The target is a LuxR family transcriptional regulator from Gryllotalpicola.

Target sequence: MPEPHDDYDLTGRELQILGLLAHGLTAAAIGRYLRISDRTVRKHLENSYRKLHCSDRLVAVDRARAAGLLPKLPIVPPSAEARES

Starting nanobody, numbered sequentially along the chain: QVQLQESGGGLVQAGGSLRLSCAASGRTSSIHAMGWFRQAPGKEREFVAAIMLKYGLTYDADSVKGRFAISRDNAKNTVYLQMNSLKPEDTAVYYCAAPTRRRYSLSSSRYAYWGQGTQVTVSS

Co-folded model of the target and the binder:
Amino acid sequence: MPEPHDDYDLTGRELQILGLLAHGLTAAAIGRYLRISDRTVRKHLENSYRKLHCSDRLVAVDRARAAGLLPKLPIVPPSAEARES
Amino acid sequence: QVQLQESGGGLVQAGGSLRLSCAASGRTSSIHAMGWFRQAPGKEREFVAAIMLKYGLTYDADSVKGRFAISRDNAKNTVYLQMNSLKPEDTAVYYCAAPTRRRYSLSSSRYAYWGQGTQVTVSS
Repeated sequence: MPEPHDDYDLTGRELQILGLLAHGLTAAAIGRYLRISDRTVRKHLENSYRKLHCSDRLVAVDRARAAGLLPKLPIVPPSAEARES
Repeated sequence: QVQLQESGGGLVQAGGSLRLSCAASGRTSSIHAMGWFRQAPGKEREFVAAIMLKYGLTYDADSVKGRFAISRDNAKNTVYLQMNSLKPEDTAVYYCAAPTRRRYSLSSSRYAYWGQGTQVTVSS
């Protein structure tokens, strides 16, 4: 059975941002998509990295994927200015 | 304090479709995610799909990816599991569940509220 902390205590917002990050969006693009500043996105990512026990984006995404925490998100975001880079 | 009621199960031929519904009642403002588990005879209960109600984020197990889709209607406090391209190995009792915390989990032990289950039988 999975460990009691298989969700790493991630919030819904943190999961949303990690999912978008895993689809290749930059922090700025995520901010435009969610209508929040890129500074706020990076703060959520910092909190996520701490909860995932890592300091690297690739490790964070890989760990979240292995734990089944990456949501099913649209490949192409809504018509907002969010863009992959 | 939260009651969950599944409906929509039944017998269907392989390749067919079913849509399961789970209606929540009681203190529904206290739940933030809902999910589906299933249990086949002689097997452990396994995660199928989940949805975060506020953000609409969805998750599905690899075994059903591309075939099942979870969705929500927050106005009706109801989630749905659309099951397409059904296979005999999808035969199981399907349970709706909700955790008491704000986050979904793959672990059934993190869910406090469970429906009574609805049988899905897929014939070859």

Every structure and effect described here comes from computational prediction rather than measurement.

## Mutant 1: positions 52, 102 and 106

The Met52Leu, Arg102Lys, Leu106Arg mutant is predicted to bind more tightly than the starting nanobody, and becomes the reference. The starting design has no reliable placement on the target. Now Leu52 in CDR2 grazes target Gly12 and Leu15, while in CDR3 Arg106 brushes target Gly68 and Lys102 has no consistent partner. Such light contacts do not explain the gain.

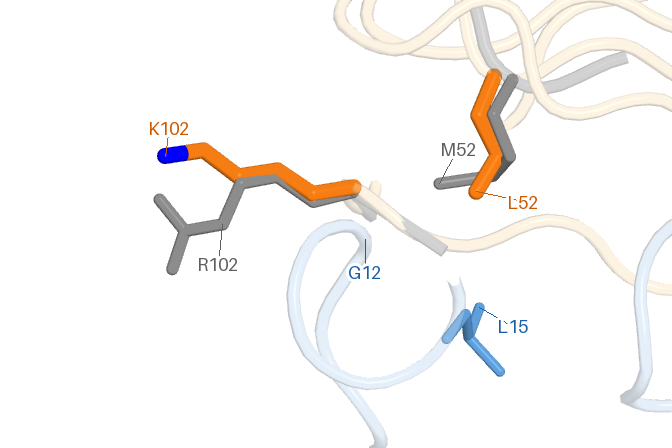
Met52Leu and Arg102Lys, with old side chains gray, new ones orange, and target Gly12 and Leu15 blue. Throughout, dashed lines are the polar contacts of just the one model drawn; the description keeps to bonds found in a majority of the models.

## Mutant 2: positions 107 and 109

With Ser107His and Ser109Pro, the nanobody is expected to bind much like the reference, which stays. Neither serine engages the target, nor does Pro109. His107 rests against target Asp6 and hydrogen-bonds to it, but binder Leu57 loses target Leu15, perhaps offsetting that.

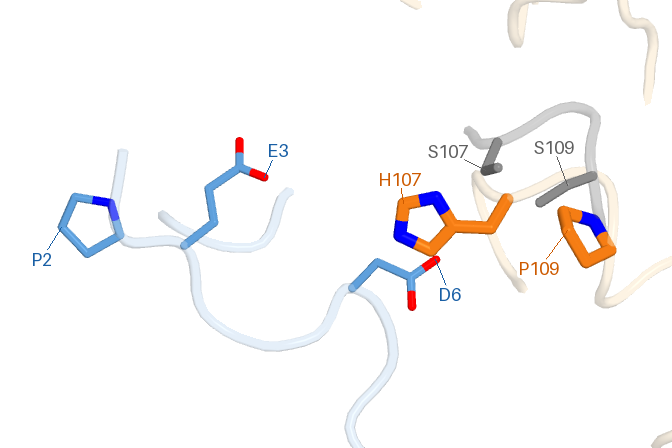
Ser107His and Ser109Pro with target Pro2, Glu3 and Asp6.

## Mutant 3: positions 55, 104 and 107

In the Tyr55Thr, Tyr104His, Ser107Phe mutant, the predicted hold on the target is far weaker. In the reference, Tyr55 lies against target Gly12, Arg13 and Gln16, Tyr104 hydrogen-bonds to the target's Gly68 backbone, and Ser107 is free. The mutant has no convincing pose, possibly because the shorter side chains cannot reach the tyrosines' partners.

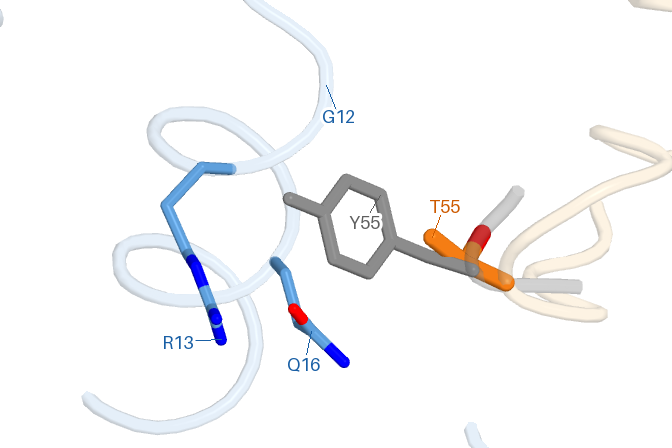
Tyr55Thr with target Gly12, Arg13 and Gln16.

## Mutant 4: positions 55, 104 and 109

Introduce Tyr55Gln, Tyr104Gln and Ser109Met and you get a steep decline in predicted binding, with no settled pose. Ser109 has no contact to lose, so suspicion falls on the same tyrosines. Glutamine can hydrogen-bond, but lacks their broad hydrophobic face.

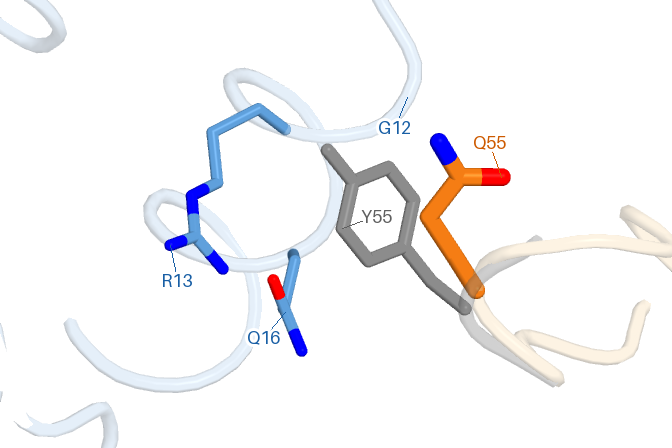
Tyr55Gln, laid onto the reference pose, with target Gly12, Arg13 and Gln16.

## Mutant 5: positions 59 and 107

The replacements are Tyr59Met and Ser107Tyr. The predicted outcome is a large decline, and the placement becomes uncertain. Binder Tyr59 sits against target Leu69, Leu70 and Pro71 and hydrogen-bonds to the Leu69 backbone. Methionine has no hydroxyl for that bond, although new bulk at the previously free position 107 could also matter.

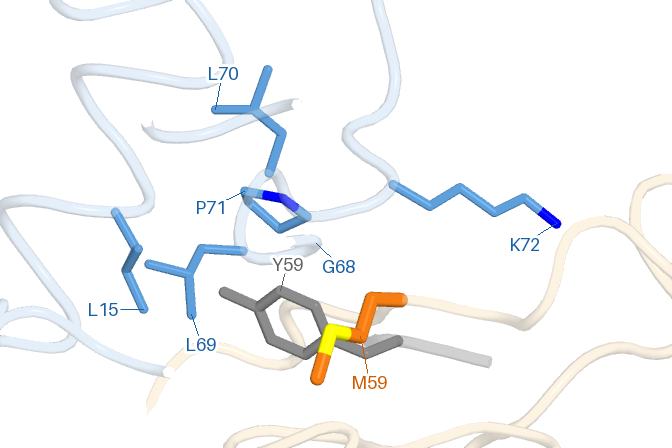
Tyr59Met with target Leu15 and Gly68 through Lys72.

## Mutant 6: position 106

The complex with the Arg106Glu mutant is predicted to be much looser than the reference. Arg106 only skims target Gly68, yet this replacement alone leaves no dependable pose. The contact hardly explains it; a negative charge may be unwelcome near the target's acidic N-terminal stretch.

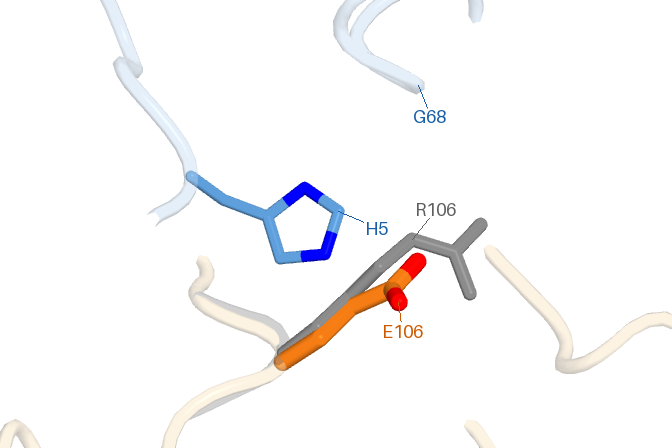
Arg106Glu, laid onto the reference pose, with target His5 and Gly68.

## Mutant 7: positions 55, 58 and 106

With Tyr55Leu, Thr58Tyr and Arg106His, modelled binding is about the same, so the reference stays. In a shifted pose, Leu55 keeps target Gln16 and exchanges Gly12 and Arg13 for Leu34. Tyr58 retains threonine's backbone hydrogen bond to target Lys72 and adds packing there. His106 bonds to the target's Gly68 backbone, while binder Tyr104 gives up that bond and leans on target Leu15. In this company, at least, position 55 needs no ring.

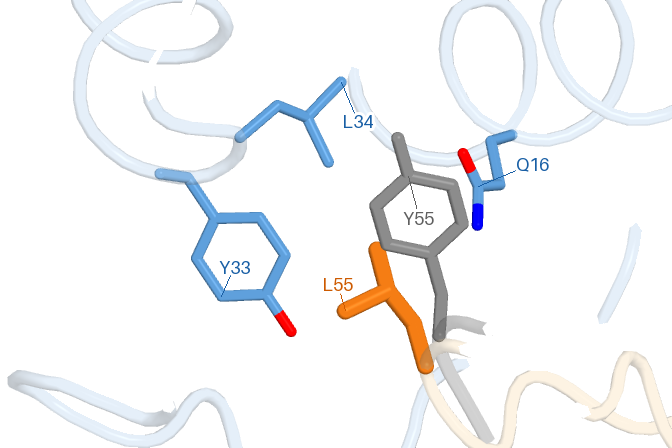
Tyr55Leu, with the old binder laid onto the new pose, beside target Gln16, Tyr33 and Leu34.

## Mutant 8: positions 55, 57 and 59

In the Tyr55Phe, Leu57Asn, Tyr59Asp mutant, the computed hold is far weaker, with no clear binding mode. Binder Leu57 normally nestles against target Leu15, Gln16 and Pro71, next to the patch Tyr59 covers. Putting an amide and an acid on this largely hydrophobic surface probably costs more than removing Tyr55's hydroxyl, though the effects are not separated.

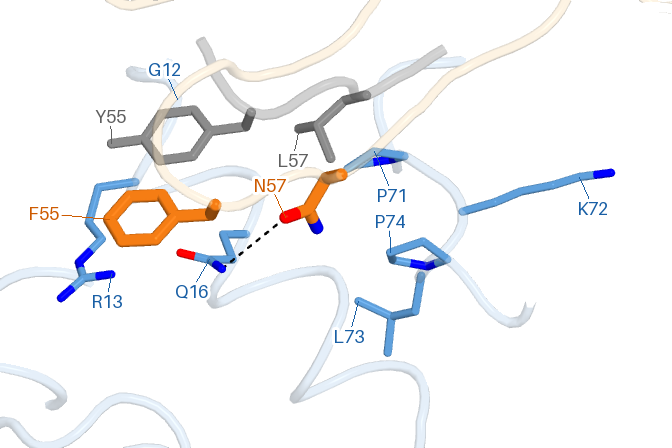
Leu57Asn and Tyr55Phe with target Gly12, Arg13, Gln16 and Pro71 through Pro74.

## Mutant 9: positions 59 and 104

Introduce Tyr59Val and Tyr104Ser and predicted binding falls sharply, leaving the pose unresolved. These tyrosines hydrogen-bond to the target backbone at Leu69 and Gly68, respectively. Valine has no side-chain donor, and serine is presumably too short.

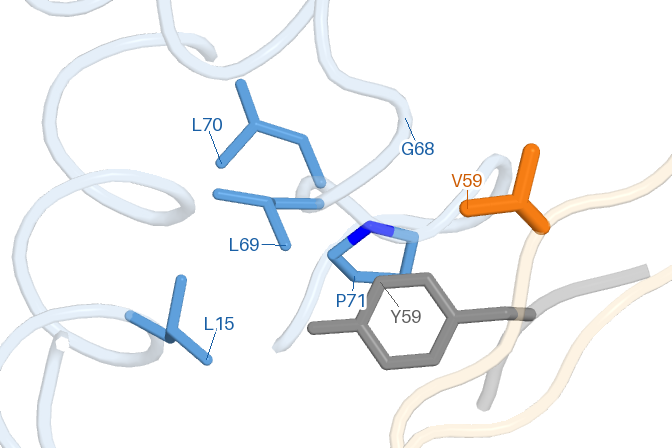
Tyr59Val with target Leu15 and Gly68 through Pro71.

## Mutant 10: positions 52 and 59

The nanobody receives Leu52Pro and Tyr59Ser. The result is a large predicted decline and no reliable pose. Serine cannot reproduce the ring's coverage of target Leu69 through Pro71. Leu52 has only glancing contacts with target Gly12 and Leu15, but proline could distort CDR2, so either replacement may be responsible.

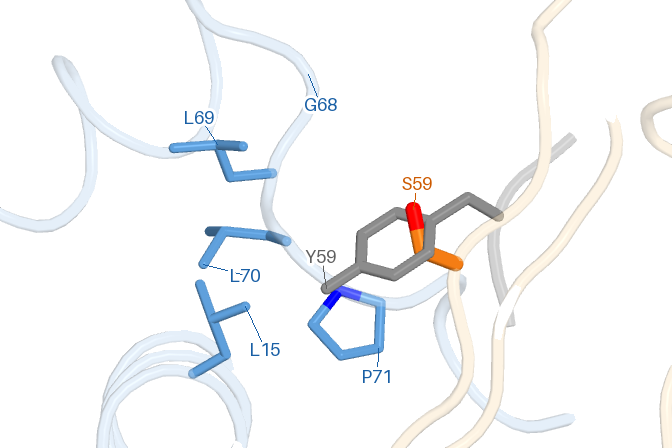
Tyr59Ser with target Leu15 and Gly68 through Pro71.

## Mutant 11: position 57

The complex with the Leu57Phe mutant is predicted to be tighter, making this the new reference. The ring keeps target Gln16 and Pro71, leaves Leu15, and reaches Leu20, Tyr33, Leu73 and Pro74. That wider hydrophobic coverage plausibly drives the gain. The pose also moves: binder Tyr55 meets target Leu34 and bonds to its backbone, binder Tyr104 loses its bond to target Gly68, and binder Lys54 approaches the like-charged target Arg13.

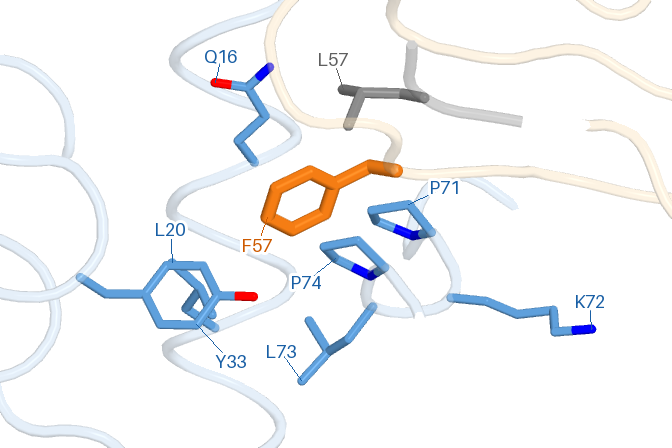
Leu57Phe with target Gln16, Leu20, Tyr33 and Pro71 through Pro74.

## Mutant 12: positions 52, 104 and 105

With Leu52Ile, Tyr104Arg and Ser105Thr, the nanobody is expected to bind far more loosely and cannot be placed securely. In the reference, Leu52 contacts target Gln16, Ser105 grazes target Asp6 and Asp7, and Tyr104 lies on target Leu15 and Leu69. A charge against those leucines is a likely liability, though the new beta-branched residues may contribute.

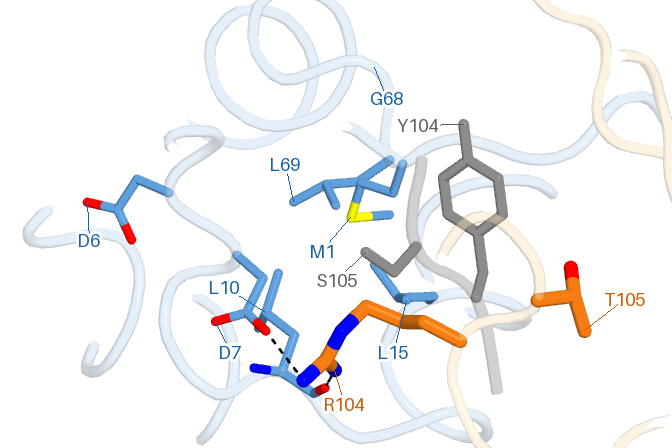
Tyr104Arg and Ser105Thr with target Asp6, Asp7, Leu15 and Leu69.

## Mutant 13: positions 52, 57 and 105

In the Leu52Asn, Phe57Gln, Ser105Asn mutant, the predicted hold is much weaker and the pose undefined. Ser105 has little contact to lose, whereas Leu52 packs against target Gln16 and Phe57 fills the space around target Leu20, Tyr33 and Pro71. Polar amides are probably poor substitutes at those hydrophobic positions.

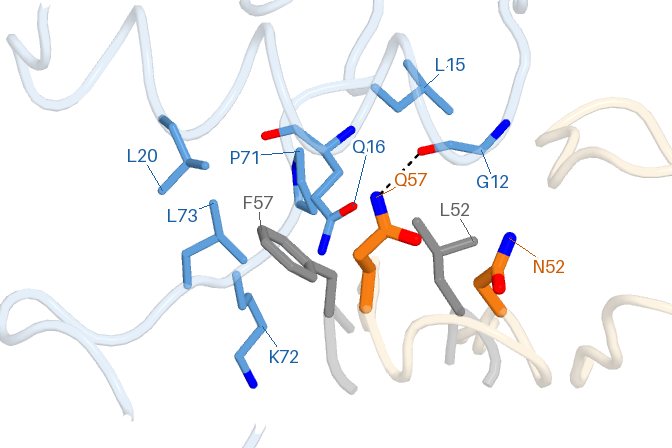
Phe57Gln and Leu52Asn with target Leu15, Gln16, Leu20 and Pro71.

## Mutant 14: positions 52 and 57

Introduce Leu52Phe and Phe57Leu and you get an improvement in predicted binding, and a new reference. Position 52 moves from target Gln16 onto Gly12 and Leu15, where glycine plausibly leaves room for a ring. Leu57 resumes its earlier contacts. As the pose shifts, binder Arg101 forms a salt bridge with target Asp9 and binder Lys54 withdraws from target Arg13, although binder Arg103 nears target Lys51.

This design differs from mutant 1 only by Phe52, so the ring accounts for the advance over that design. Phenylalanine at both positions is untested.

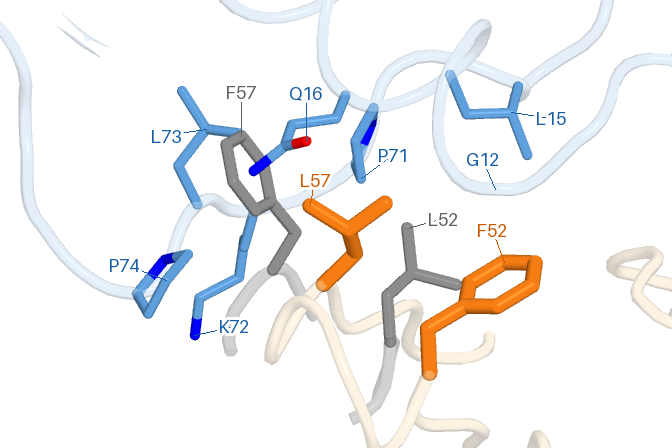
Phe57Leu and Leu52Phe with target Gly12, Leu15, Gln16 and Pro71.

## Mutant 15: positions 58 and 103

Here the replacements are Thr58Asn and Arg103Lys. Predicted binding declines greatly, with no trustworthy pose. Thr58 bonds to target Lys72 through its backbone, as asparagine could in principle. Arg103 forms a salt bridge with target Asp9, bonds to its backbone and lies against target Thr11. Lysine keeps the charge but may not reproduce the guanidinium's hydrogen-bonding geometry; neither replacement is tested alone.

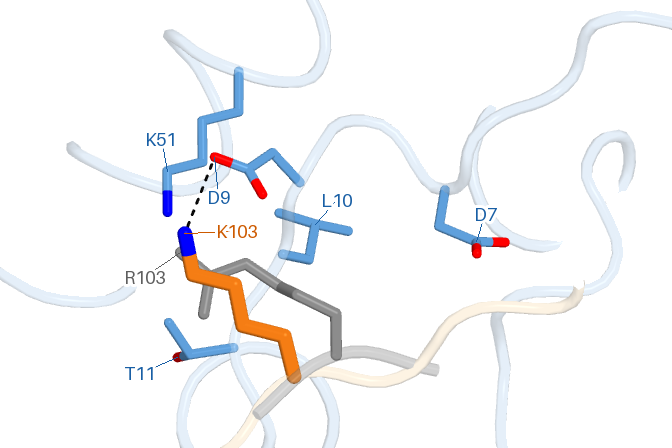
Arg103Lys with target Asp9, Leu10, Thr11 and Lys51.

## Mutant 16: position 57

The complex with the Leu57Val mutant is predicted to be far looser than the reference, and its arrangement is uncertain. Hydrophobicity alone is evidently not enough here. Valine is shorter and branches nearer the backbone, so it probably cannot span target Leu15, Gln16 and Pro71 as leucine does.

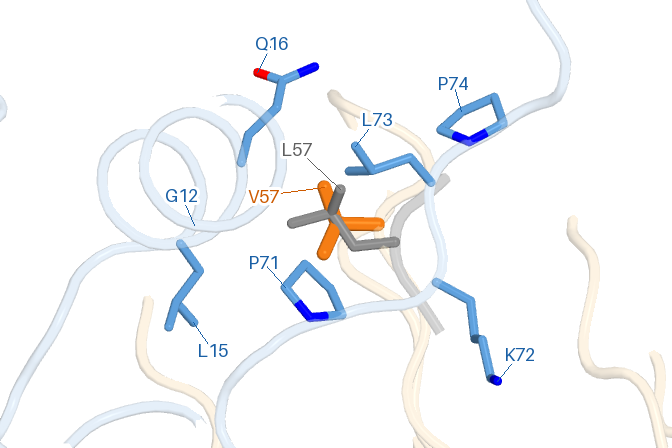
Leu57Val with target Leu15, Gln16 and Pro71 through Pro74.

## Mutant 17: positions 58 and 101

With Thr58Trp and Arg101Asn, the nanobody is predicted to bind more tightly and becomes the reference. Trp58 keeps the backbone bond to target Lys72, adds packing against Lys72 and Ile75, and hydrogen-bonds to the target's Leu73 backbone. Asn101 gives up the salt bridge to target Asp9. The pose adjusts, carrying binder Tyr55 over to target Tyr33 and Leu34. The indole is the likelier source of the gain, but its effect is not isolated.

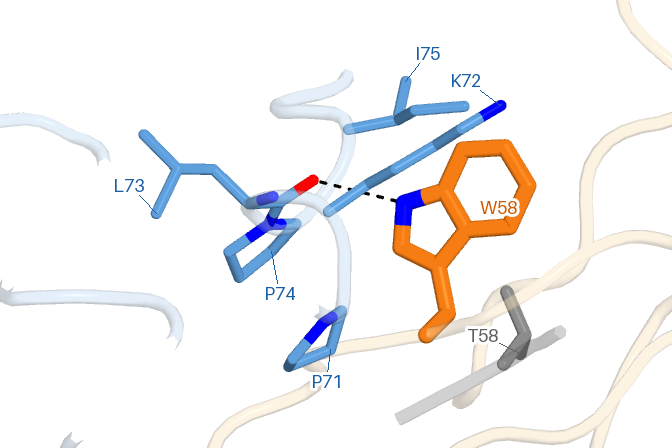
Thr58Trp with target Pro71 through Ile75.

## Mutant 18: positions 32, 58 and 104

In the His32Phe, Trp58Thr, Tyr104Phe mutant, the modelled hold is far weaker, although a shifted pose survives. Thr58 keeps only the backbone bond to target Lys72, and Phe104 retains target Leu15 but loses Leu69. Position 32 makes no lasting contact either way. Binder Tyr55 also leaves target Tyr33 and Leu34, and a new salt bridge from binder Arg110 to target Asp7 apparently cannot compensate.

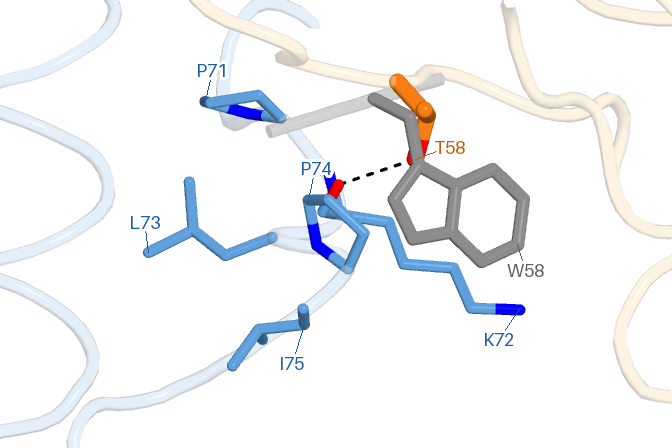
Trp58Thr with target Pro71 through Ile75.

## Mutant 19: positions 55, 103 and 104

Introduce Tyr55Ile, Arg103Lys and Tyr104Arg and predicted binding drops heavily, with no credible pose. Tyr55's packing and backbone bond at target Leu34, Arg103's network with target Asp9 through Thr11, and Tyr104's seat on target Leu15 and Leu69 are all at stake. Lys103 and Arg104 each appear in earlier large declines, always with other replacements.

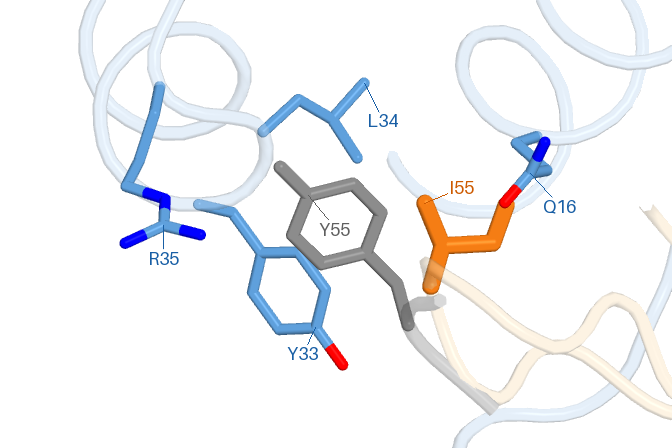
Tyr55Ile, laid onto the reference pose, with target Gln16, Tyr33, Leu34 and Arg35.

## What this target wants

The best design is mutant 17, which carries Met52Phe, Thr58Trp, Arg101Asn, Arg102Lys and Leu106Arg. It is predicted to bind far better than the start, through a confidently modelled interface.

Final sequence: QVQLQESGGGLVQAGGSLRLSCAASGRTSSIHAMGWFRQAPGKEREFVAAIFLKYGLWYDADSVKGRFAISRDNAKNTVYLQMNSLKPEDTAVYYCAAPTNKRYSRSSSRYAYWGQGTQVTVSS

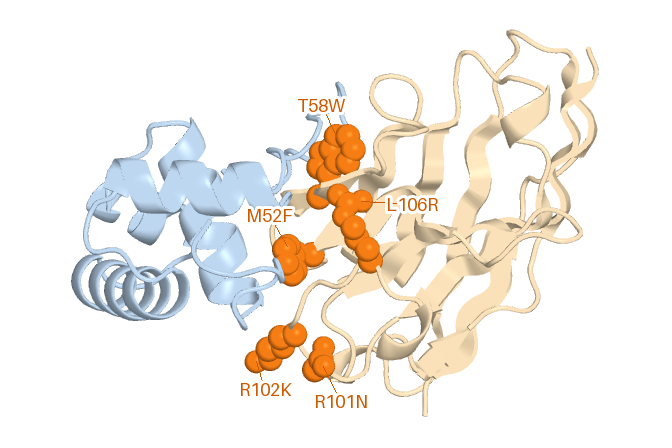
The final complex, with the target pale blue, the binder pale orange and side chains that differ from the start as orange spheres.

The predictions favor large hydrophobic side chains in CDR2. Phe52 covers the target helix at Gly12, Leu15 and Gln16. Position 57 suits leucine or phenylalanine, reaching from that helix to target Pro71. Trp58 and Tyr59 combine packing with hydrogen bonds to the backbone of the target's Leu69 to Ile75 loop, supported by framework Asp60 pairing with target Lys72 and framework Ala69 touching target Ile75. Tyr55 rests on target Tyr33 and Leu34, with leucine tolerated in one combination.

In CDR3, they favor arginine at 103 against target Asp9 and tyrosine at 104 against target Leu15 and Leu69, while Lys102 bonds through its backbone to target Gly12. The clearest things to avoid are valine at 57 and glutamate at 106. On the weaker evidence of combined replacements, the predictions also disfavor polar residues at 52 and 57, lysine at 103, and giving up the tyrosine at 59 or 104.